The target, a DUF4911 domain-containing protein from Desulfovibrio: MPKAKSPATMPPSLRKRRKPAPALPQPYRSASLLVRIAPENTGLFRFLLEAYDHVAYFTVLEHKTALLRVIFSPHREDETRRALAQMAQSLPLAVEEWP

The starting design, an 87-residue minibinder: MSEEERRLEREFDRLADRVAALYREVAREADVDNDDDFGILARINGSRDDLYEIEDPAEAVRAAREALAGLQRKVREWRERRAAAAQ

Backbone model:
Amino acid sequence: MPKAKSPATMPPSLRKRRKPAPALPQPYRSASLLVRIAPENTGLFRFLLEAYDHVAYFTVLEHKTALLRVIFSPHREDETRRALAQMAQSLPLAVEEWP
Amino acid sequence: MSEEERRLEREFDRLADRVAALYREVAREADVDNDDDFGILARINGSRDDLYEIEDPAEAVRAAREALAGLQRKVREWRERRAAAAQ
Repeated sequence: MPKAKSPATMPPSLRKRRKPAPALPQPYRSASLLVRIAPENTGLFRFLLEAYDHVAYFTVLEHKTALLRVIFSPHREDETRRALAQMAQSLPLAVEEWP
Repeated sequence: MSEEERRLEREFDRLADRVAALYREVAREADVDNDDDFGILARINGSRDDLYEIEDPAEAVRAAREALAGLQRKVREWRERRAAAAQ
């Protein structure tokens, strides 16, 4: 069971020295959206998104600018968009269409 | 960076590549509209992201080995569930 966690308790050197994970491809027949957030908010974004009954997950396309690819079932697009809109009340984020 | 650190980073990369390969295997077979299938994809993706947050190379290698073994077991169990459901 996870204990209390907070971004403020993370050592800055650990955050600074992480190597970025290469992006993973979307699964067959999935849909995607682009999301832009401040890079320091990626952990908060993950925490909040996980609370939405696993409606979606994401991979990081560009770490320095925190450009994210949010991946979901096409049948859950409206649910995913509603979750992102609700999350936008907790942190600045911009939703863009997948090209 | 020491020679030992470089060796550990190369080992981490090999393990992380195997986790990514596992994701790709599942992604080709999974039905994203099936909650169990989608959940496995989300699990592999999230476990992989957690590995990249580990700063210490030796700790990262140990965690990657454990994650890969656990994810391989979960994918095997997932395939068994899918096979049982198809009968």

The site combines a proline-rich target loop, from Lys19 to Pro27, with a strand surface around Tyr57, Phe58 and Phe72. The binder's first helix follows the proline-rich stretch, its second lies across both features, and the loop between the helices meets target Ser73 and His75. All structures and binding outcomes here are computed, and none comes from an experiment. Below, residues belong to the binder unless marked as the target's, and the parent is the best design so far.

The binder with Arg48 to Pro is predicted to be a far weaker hit than the parent. Arginine, in the second helix, lies against target Pro22 and Leu24 and hydrogen-bonds to the former's backbone. Proline reaches only target Leu24 and probably also strains the helix.

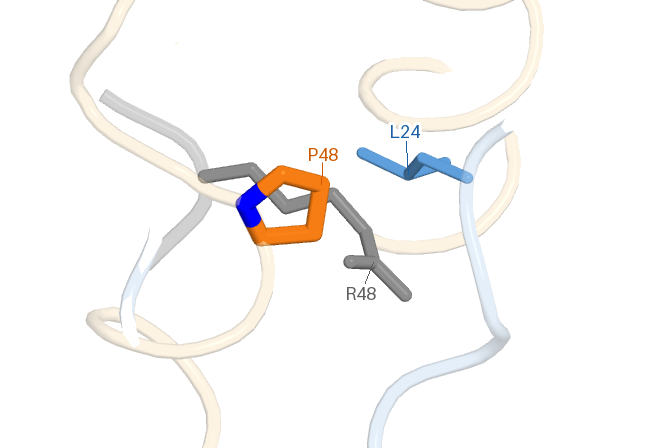
Arg48 to Pro beside target Leu24, with the old binder laid onto the new pose, the old side chain gray, the new one orange and target residues blue. Throughout, dashed lines are the polar contacts of just the one model drawn; the text goes by what most predictions agree on, which may be fewer bonds.

Versus the parent, Ala27 to Leu with Val32 to Leu is expected to bind far worse. Both leucines find contacts, but neighbouring Asp33 loses its hydrogen bond to target Ser73. The added bulk may displace the connecting loop.

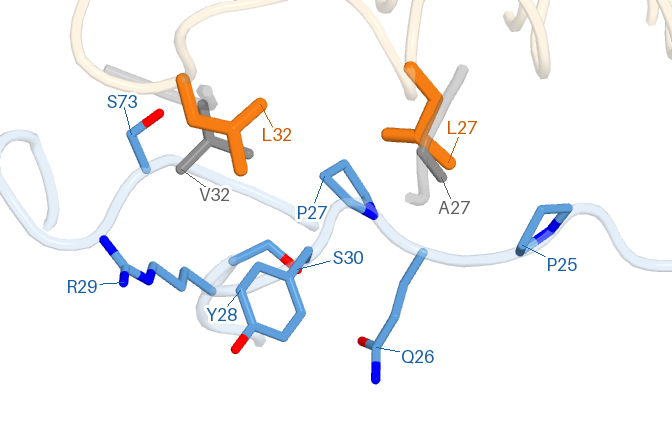
Ala27 to Leu and Val32 to Leu near target Pro25, Pro27 and Ser73.

Between the parent and the variant with Tyr52 to Asp and Glu53 to Val, the better predicted binder is the parent. Asp52 forms a salt bridge with target Arg17, and Val53 touches target Arg15. These apparently do not replace the tyrosine ring lying along target Pro20, Ala21 and Pro22.

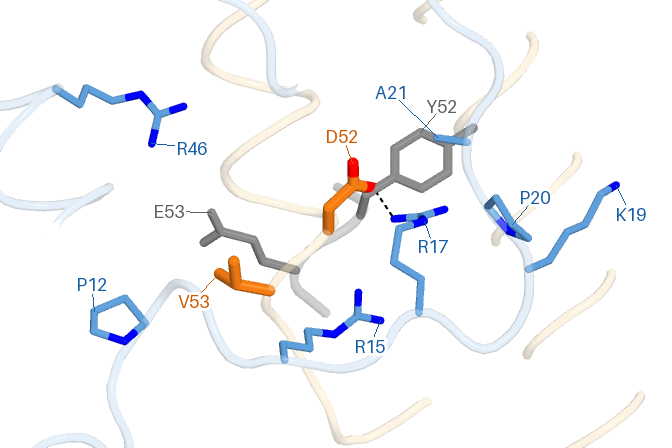
Tyr52 to Asp and Glu53 to Val near target Arg15, Arg17 and Pro20.

For Arg24 to Ser, modelled affinity holds steady, and the parent stays. Serine only grazes target Pro25, where arginine rested, so this first-helix contact seems to contribute little.

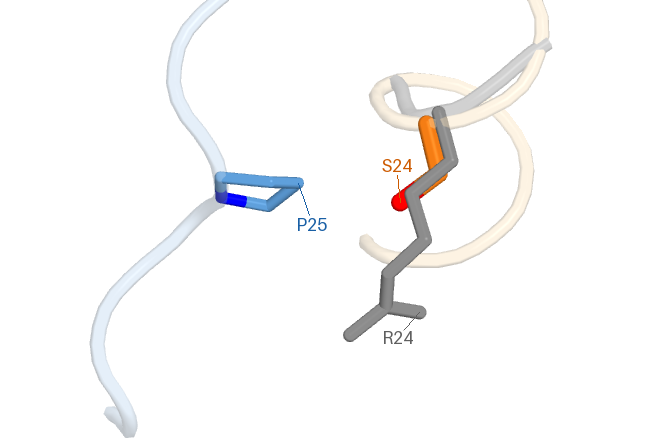
Arg24 to Ser beside target Pro25.

Gly46 to Tyr gives a stronger predicted hit and becomes the parent. Glycine makes no lasting contact, whereas tyrosine reaches from the second helix to target Arg46, Tyr57 and Phe58, hydrogen-bonding to the backbone of the last. Asp50 also gains a salt bridge with target Arg46. Covering this unused surface appears to outweigh some lost Tyr23 contacts.

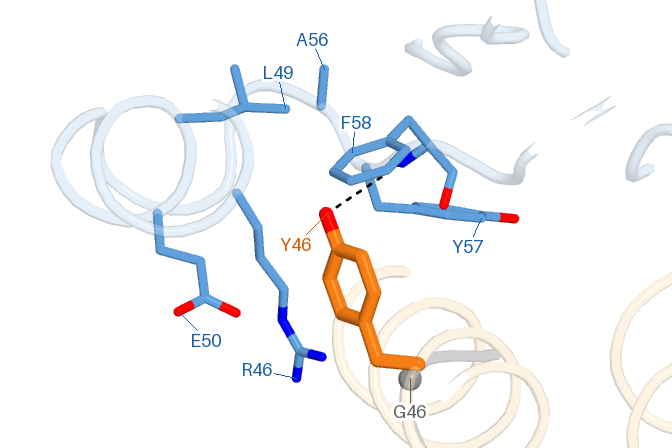
Gly46 to Tyr among target Arg46, Tyr57 and Phe58.

Against this parent, Val32 to Ala with Phe38 to Tyr is computed to bind far worse. Alanine gives up valine's packing with target Ser30 and Ser73, while the ring at 38 leaves target Val55 and Ala56 for Pro27 and Ser73. The smaller loop residue, the added hydroxyl or both could be responsible.

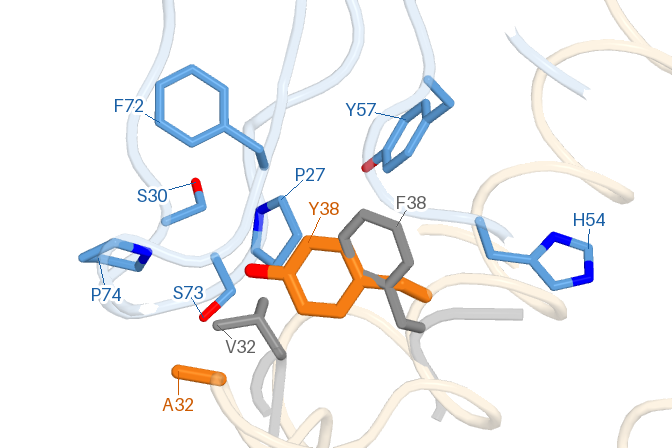
Val32 to Ala and Phe38 to Tyr near target Tyr57, Phe72 and Ser73.

Of the parent and the design with Glu9 to Trp and Asp49 to Asn, the parent is by far the better predicted binder. Glu9 only brushes target Arg18 and Lys19, and Asp49 hydrogen-bonds to target Thr59. The variant cannot be placed reliably, so its contacts offer no explanation.

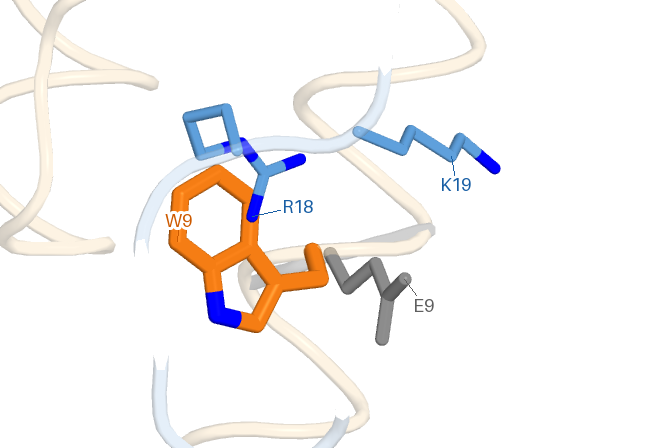
Glu9 to Trp, laid onto the parent's pose, near target Arg18 and Lys19.

With Ala42 to Lys and Arg48 to Tyr, expected affinity improves, and both changes are carried forward. Lysine keeps alanine's contact with target Tyr57 and adds a salt bridge to target Glu50 and a hydrogen bond to target His54. Tyr48 preserves arginine's contacts and adds target Ala21. Charge pairing and a ring against the proline-rich loop are both plausible gains.

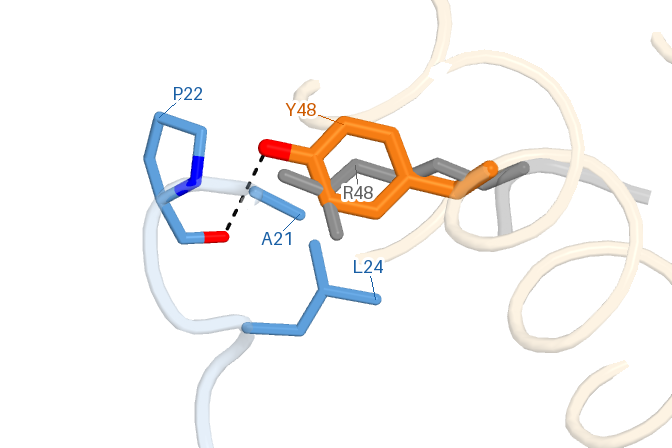
Arg48 to Tyr beside target Ala21, Pro22 and Leu24.

The binder with Arg24 to Glu and Tyr46 to Leu is modelled as a weaker hit. Glu24 still touches target Pro25, but Leu46 keeps only target Arg46, losing the strand contacts and backbone hydrogen bond. Lys42 also loses its polar links. Position 46 is the likelier cause.

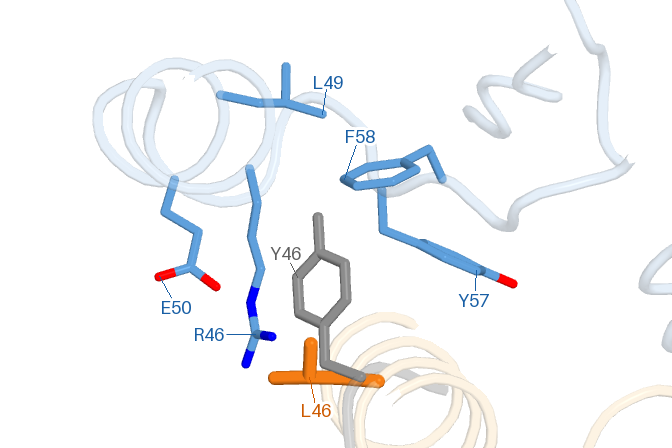
Tyr46 to Leu near target Arg46, Tyr57 and Phe58.

Versus the parent, Lys42 to Ser with Tyr46 to Leu is predicted to bind far worse. Leucine again misses the strand, and serine touches target Tyr57 without reaching target Glu50 or His54. The steeper fall than in the previous design suggests that a long side chain at 42 is useful.

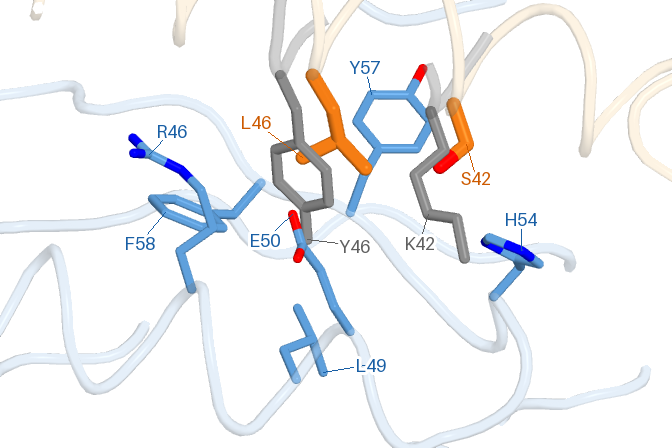
Lys42 to Ser and Tyr46 to Leu near target Glu50, His54 and Tyr57.

Between the parent and the variant with Arg43 to Leu and Asp49 to Gln, the better computed binder is the variant, which becomes the parent. Position 49 trades a hydrogen bond with target Thr59 for one with the backbone of target Phe58, although Tyr48 loses its own to target Pro22. Neither residue at 43 makes lasting contact, so the longer, neutral glutamine is the more evident explanation, though it is not tested alone.

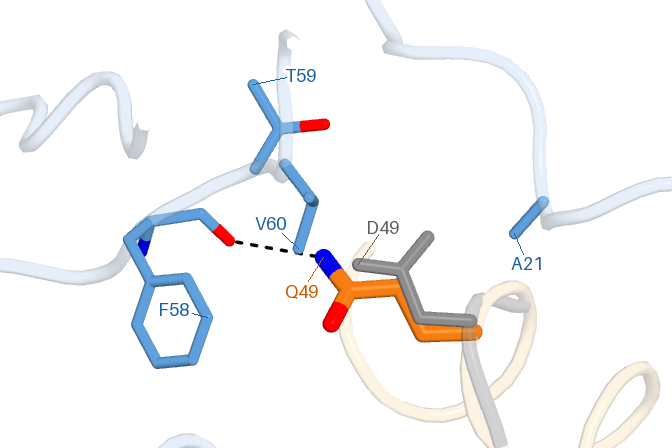
Asp49 to Gln beside target Phe58 and Thr59.

For Glu5 to Trp with Arg24 to Val, predicted affinity is about unchanged, and neither is kept. Position 5 stays clear of the target, and valine meets target Pro25 as arginine does.

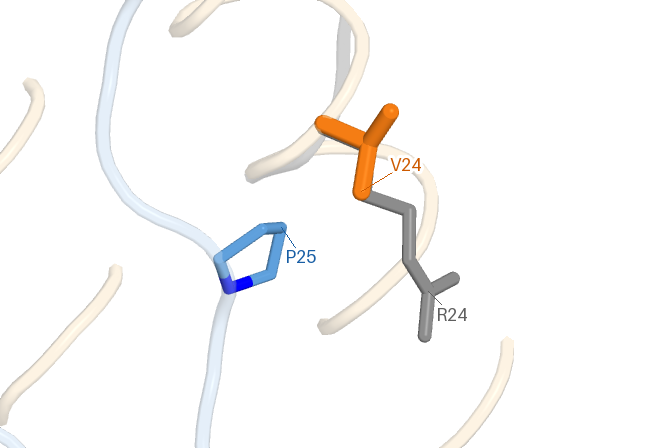
Arg24 to Val beside target Pro25.

Val32 to Pro with Tyr46 to His yields a far weaker predicted hit. In the parent, valine sits among target Pro27, Ser30 and Ser73, and tyrosine holds the strand. Proline might distort the connecting loop, but the variant has no dependable bound structure to show this.

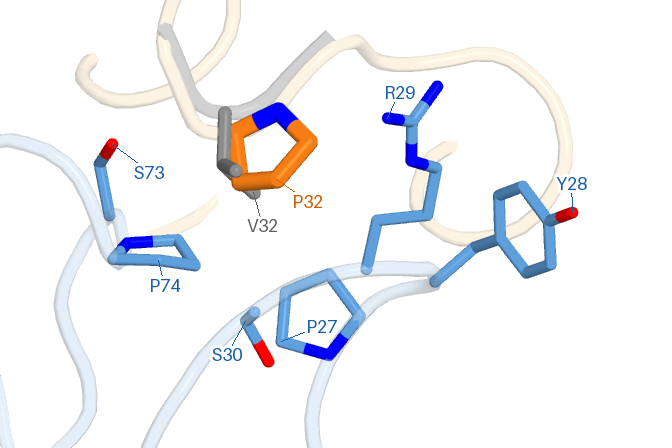
Val32 to Pro, laid onto the parent's pose, near target Pro27, Ser30 and Ser73.

Relative to the parent, Val32 to Asp with Tyr48 to Trp is expected to bind far worse. Tryptophan retains target Pro22 and Leu24 and adds a backbone hydrogen bond. Aspartate hydrogen-bonds to target Ser30 but leaves target Pro27, and the backbone link between Ala27 and target Tyr28 disappears. A charge in valine's snug position is the more probable liability.

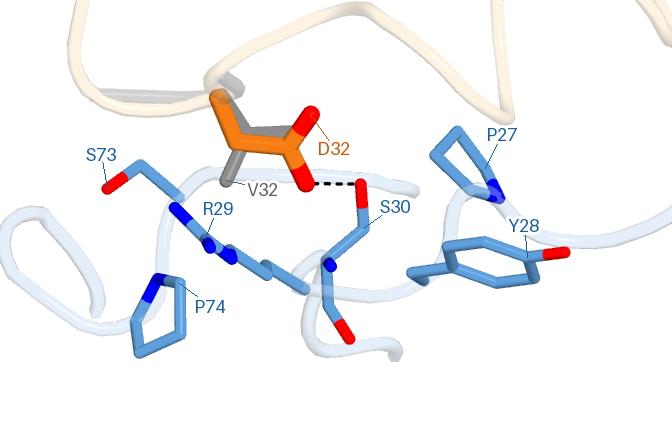
Val32 to Asp among target Pro27, Arg29, Ser30 and Ser73.

Of the parent and the Asp33 to Arg variant, neither is the better predicted binder, so the parent remains. Arginine stays against target His75 but drops aspartate's hydrogen bonds to it and to target Ser73. Those bonds may be worth little in competition with water.

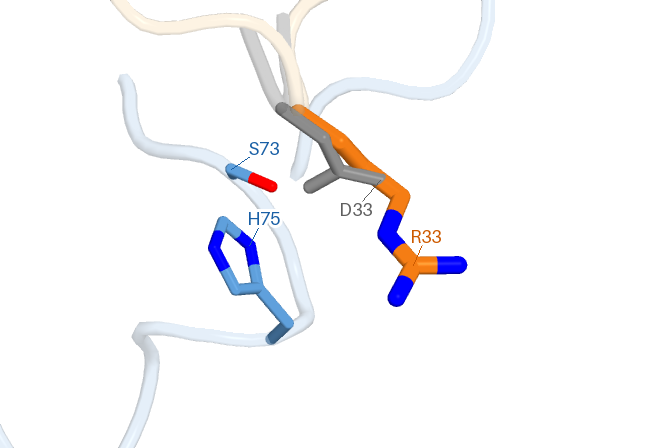
Asp33 to Arg beside target Ser73 and His75.

For Phe38 to Ser with Glu55 to Tyr, computed affinity declines sharply. Phenylalanine spans target Val55, Ala56, Tyr57 and Phe72, and serine holds none of them. Tyr55, replacing a marginal loop contact, finds target Met10, which seems poor compensation for uncovering a hydrophobic patch.

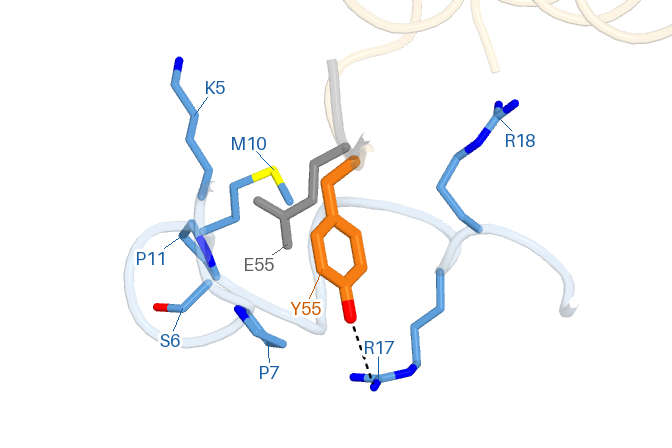
Glu55 to Tyr near target Met10, Arg17 and Arg18.

The binder with Asp35 to Phe and Leu41 to Tyr is predicted to be a weaker hit. Phe35 forfeits a salt bridge with target Arg76 and gains almost no contact. Tyr41 keeps target Pro27 but loses target Tyr57, as does Tyr23, so the larger ring may fit poorly between loop and strand.

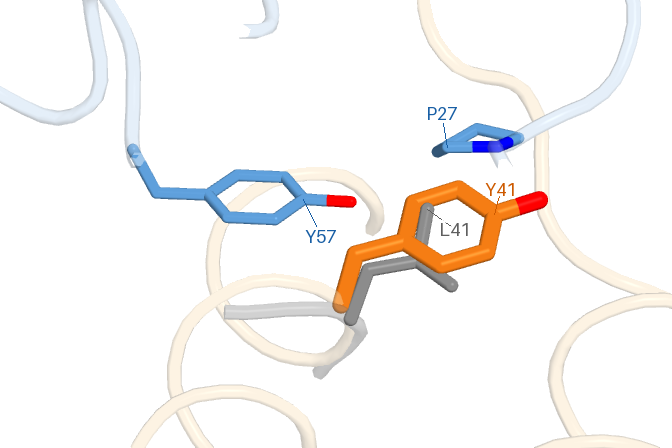
Leu41 to Tyr near target Pro27 and Tyr57.

Versus the parent, Val32 to Ile with Tyr46 to His is modelled to bind worse. Isoleucine exchanges target Pro27 for target Phe72, which Phe38 no longer touches. Histidine keeps target Arg46 and Phe58 but loses target Tyr57 and the backbone hydrogen bond. Either change could account for the decline.

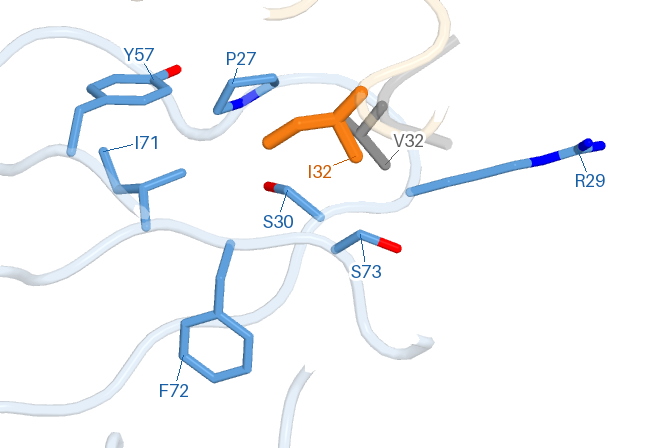
Val32 to Ile among target Pro27, Ser30, Phe72 and Ser73.

The best design of the series carries Ala42 to Lys, Arg43 to Leu, Gly46 to Tyr, Arg48 to Tyr and Asp49 to Gln, and is predicted to bind far better than the start: MSEEERRLEREFDRLADRVAALYREVAREADVDNDDDFGILKLINYSYQDLYEIEDPAEAVRAAREALAGLQRKVREWRERRAAAAQ

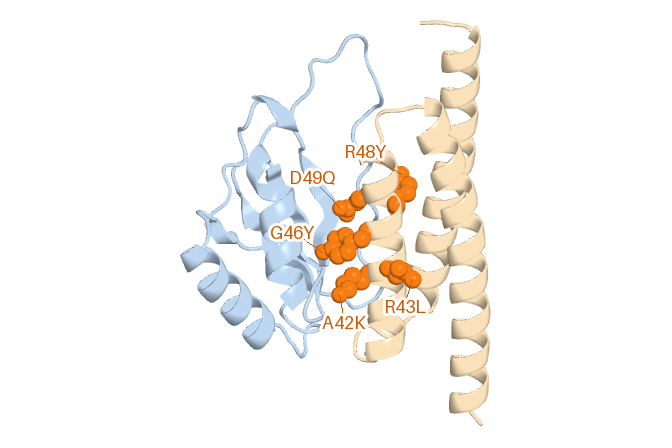
The final complex, with the target pale blue, the binder pale orange and side chains that differ from the start as orange spheres.

The predictions favor a second helix that covers the target's strand surface and hydrogen-bonds to its backbone at Phe58, here through Asn45, Tyr46 and Gln49. Tyrosine at 46 is the only gain shown by a single change. Paired changes support Phe38 and Leu41 on the hydrophobic patch, a long positive side chain at 42 facing target Glu50, an acid at 35 facing target Arg76, and aromatic rings at 48 and 52 along the proline-rich loop.

In the connecting loop they favor valine at 32, since every design replacing it fares worse, though always alongside another change. Positions 24 and 33 tolerate the substitutions tried. The predictions count against proline at 48, small side chains at 38, leucine or histidine at 46, and extra bulk where positions 27, 32 and 41 meet target Pro27.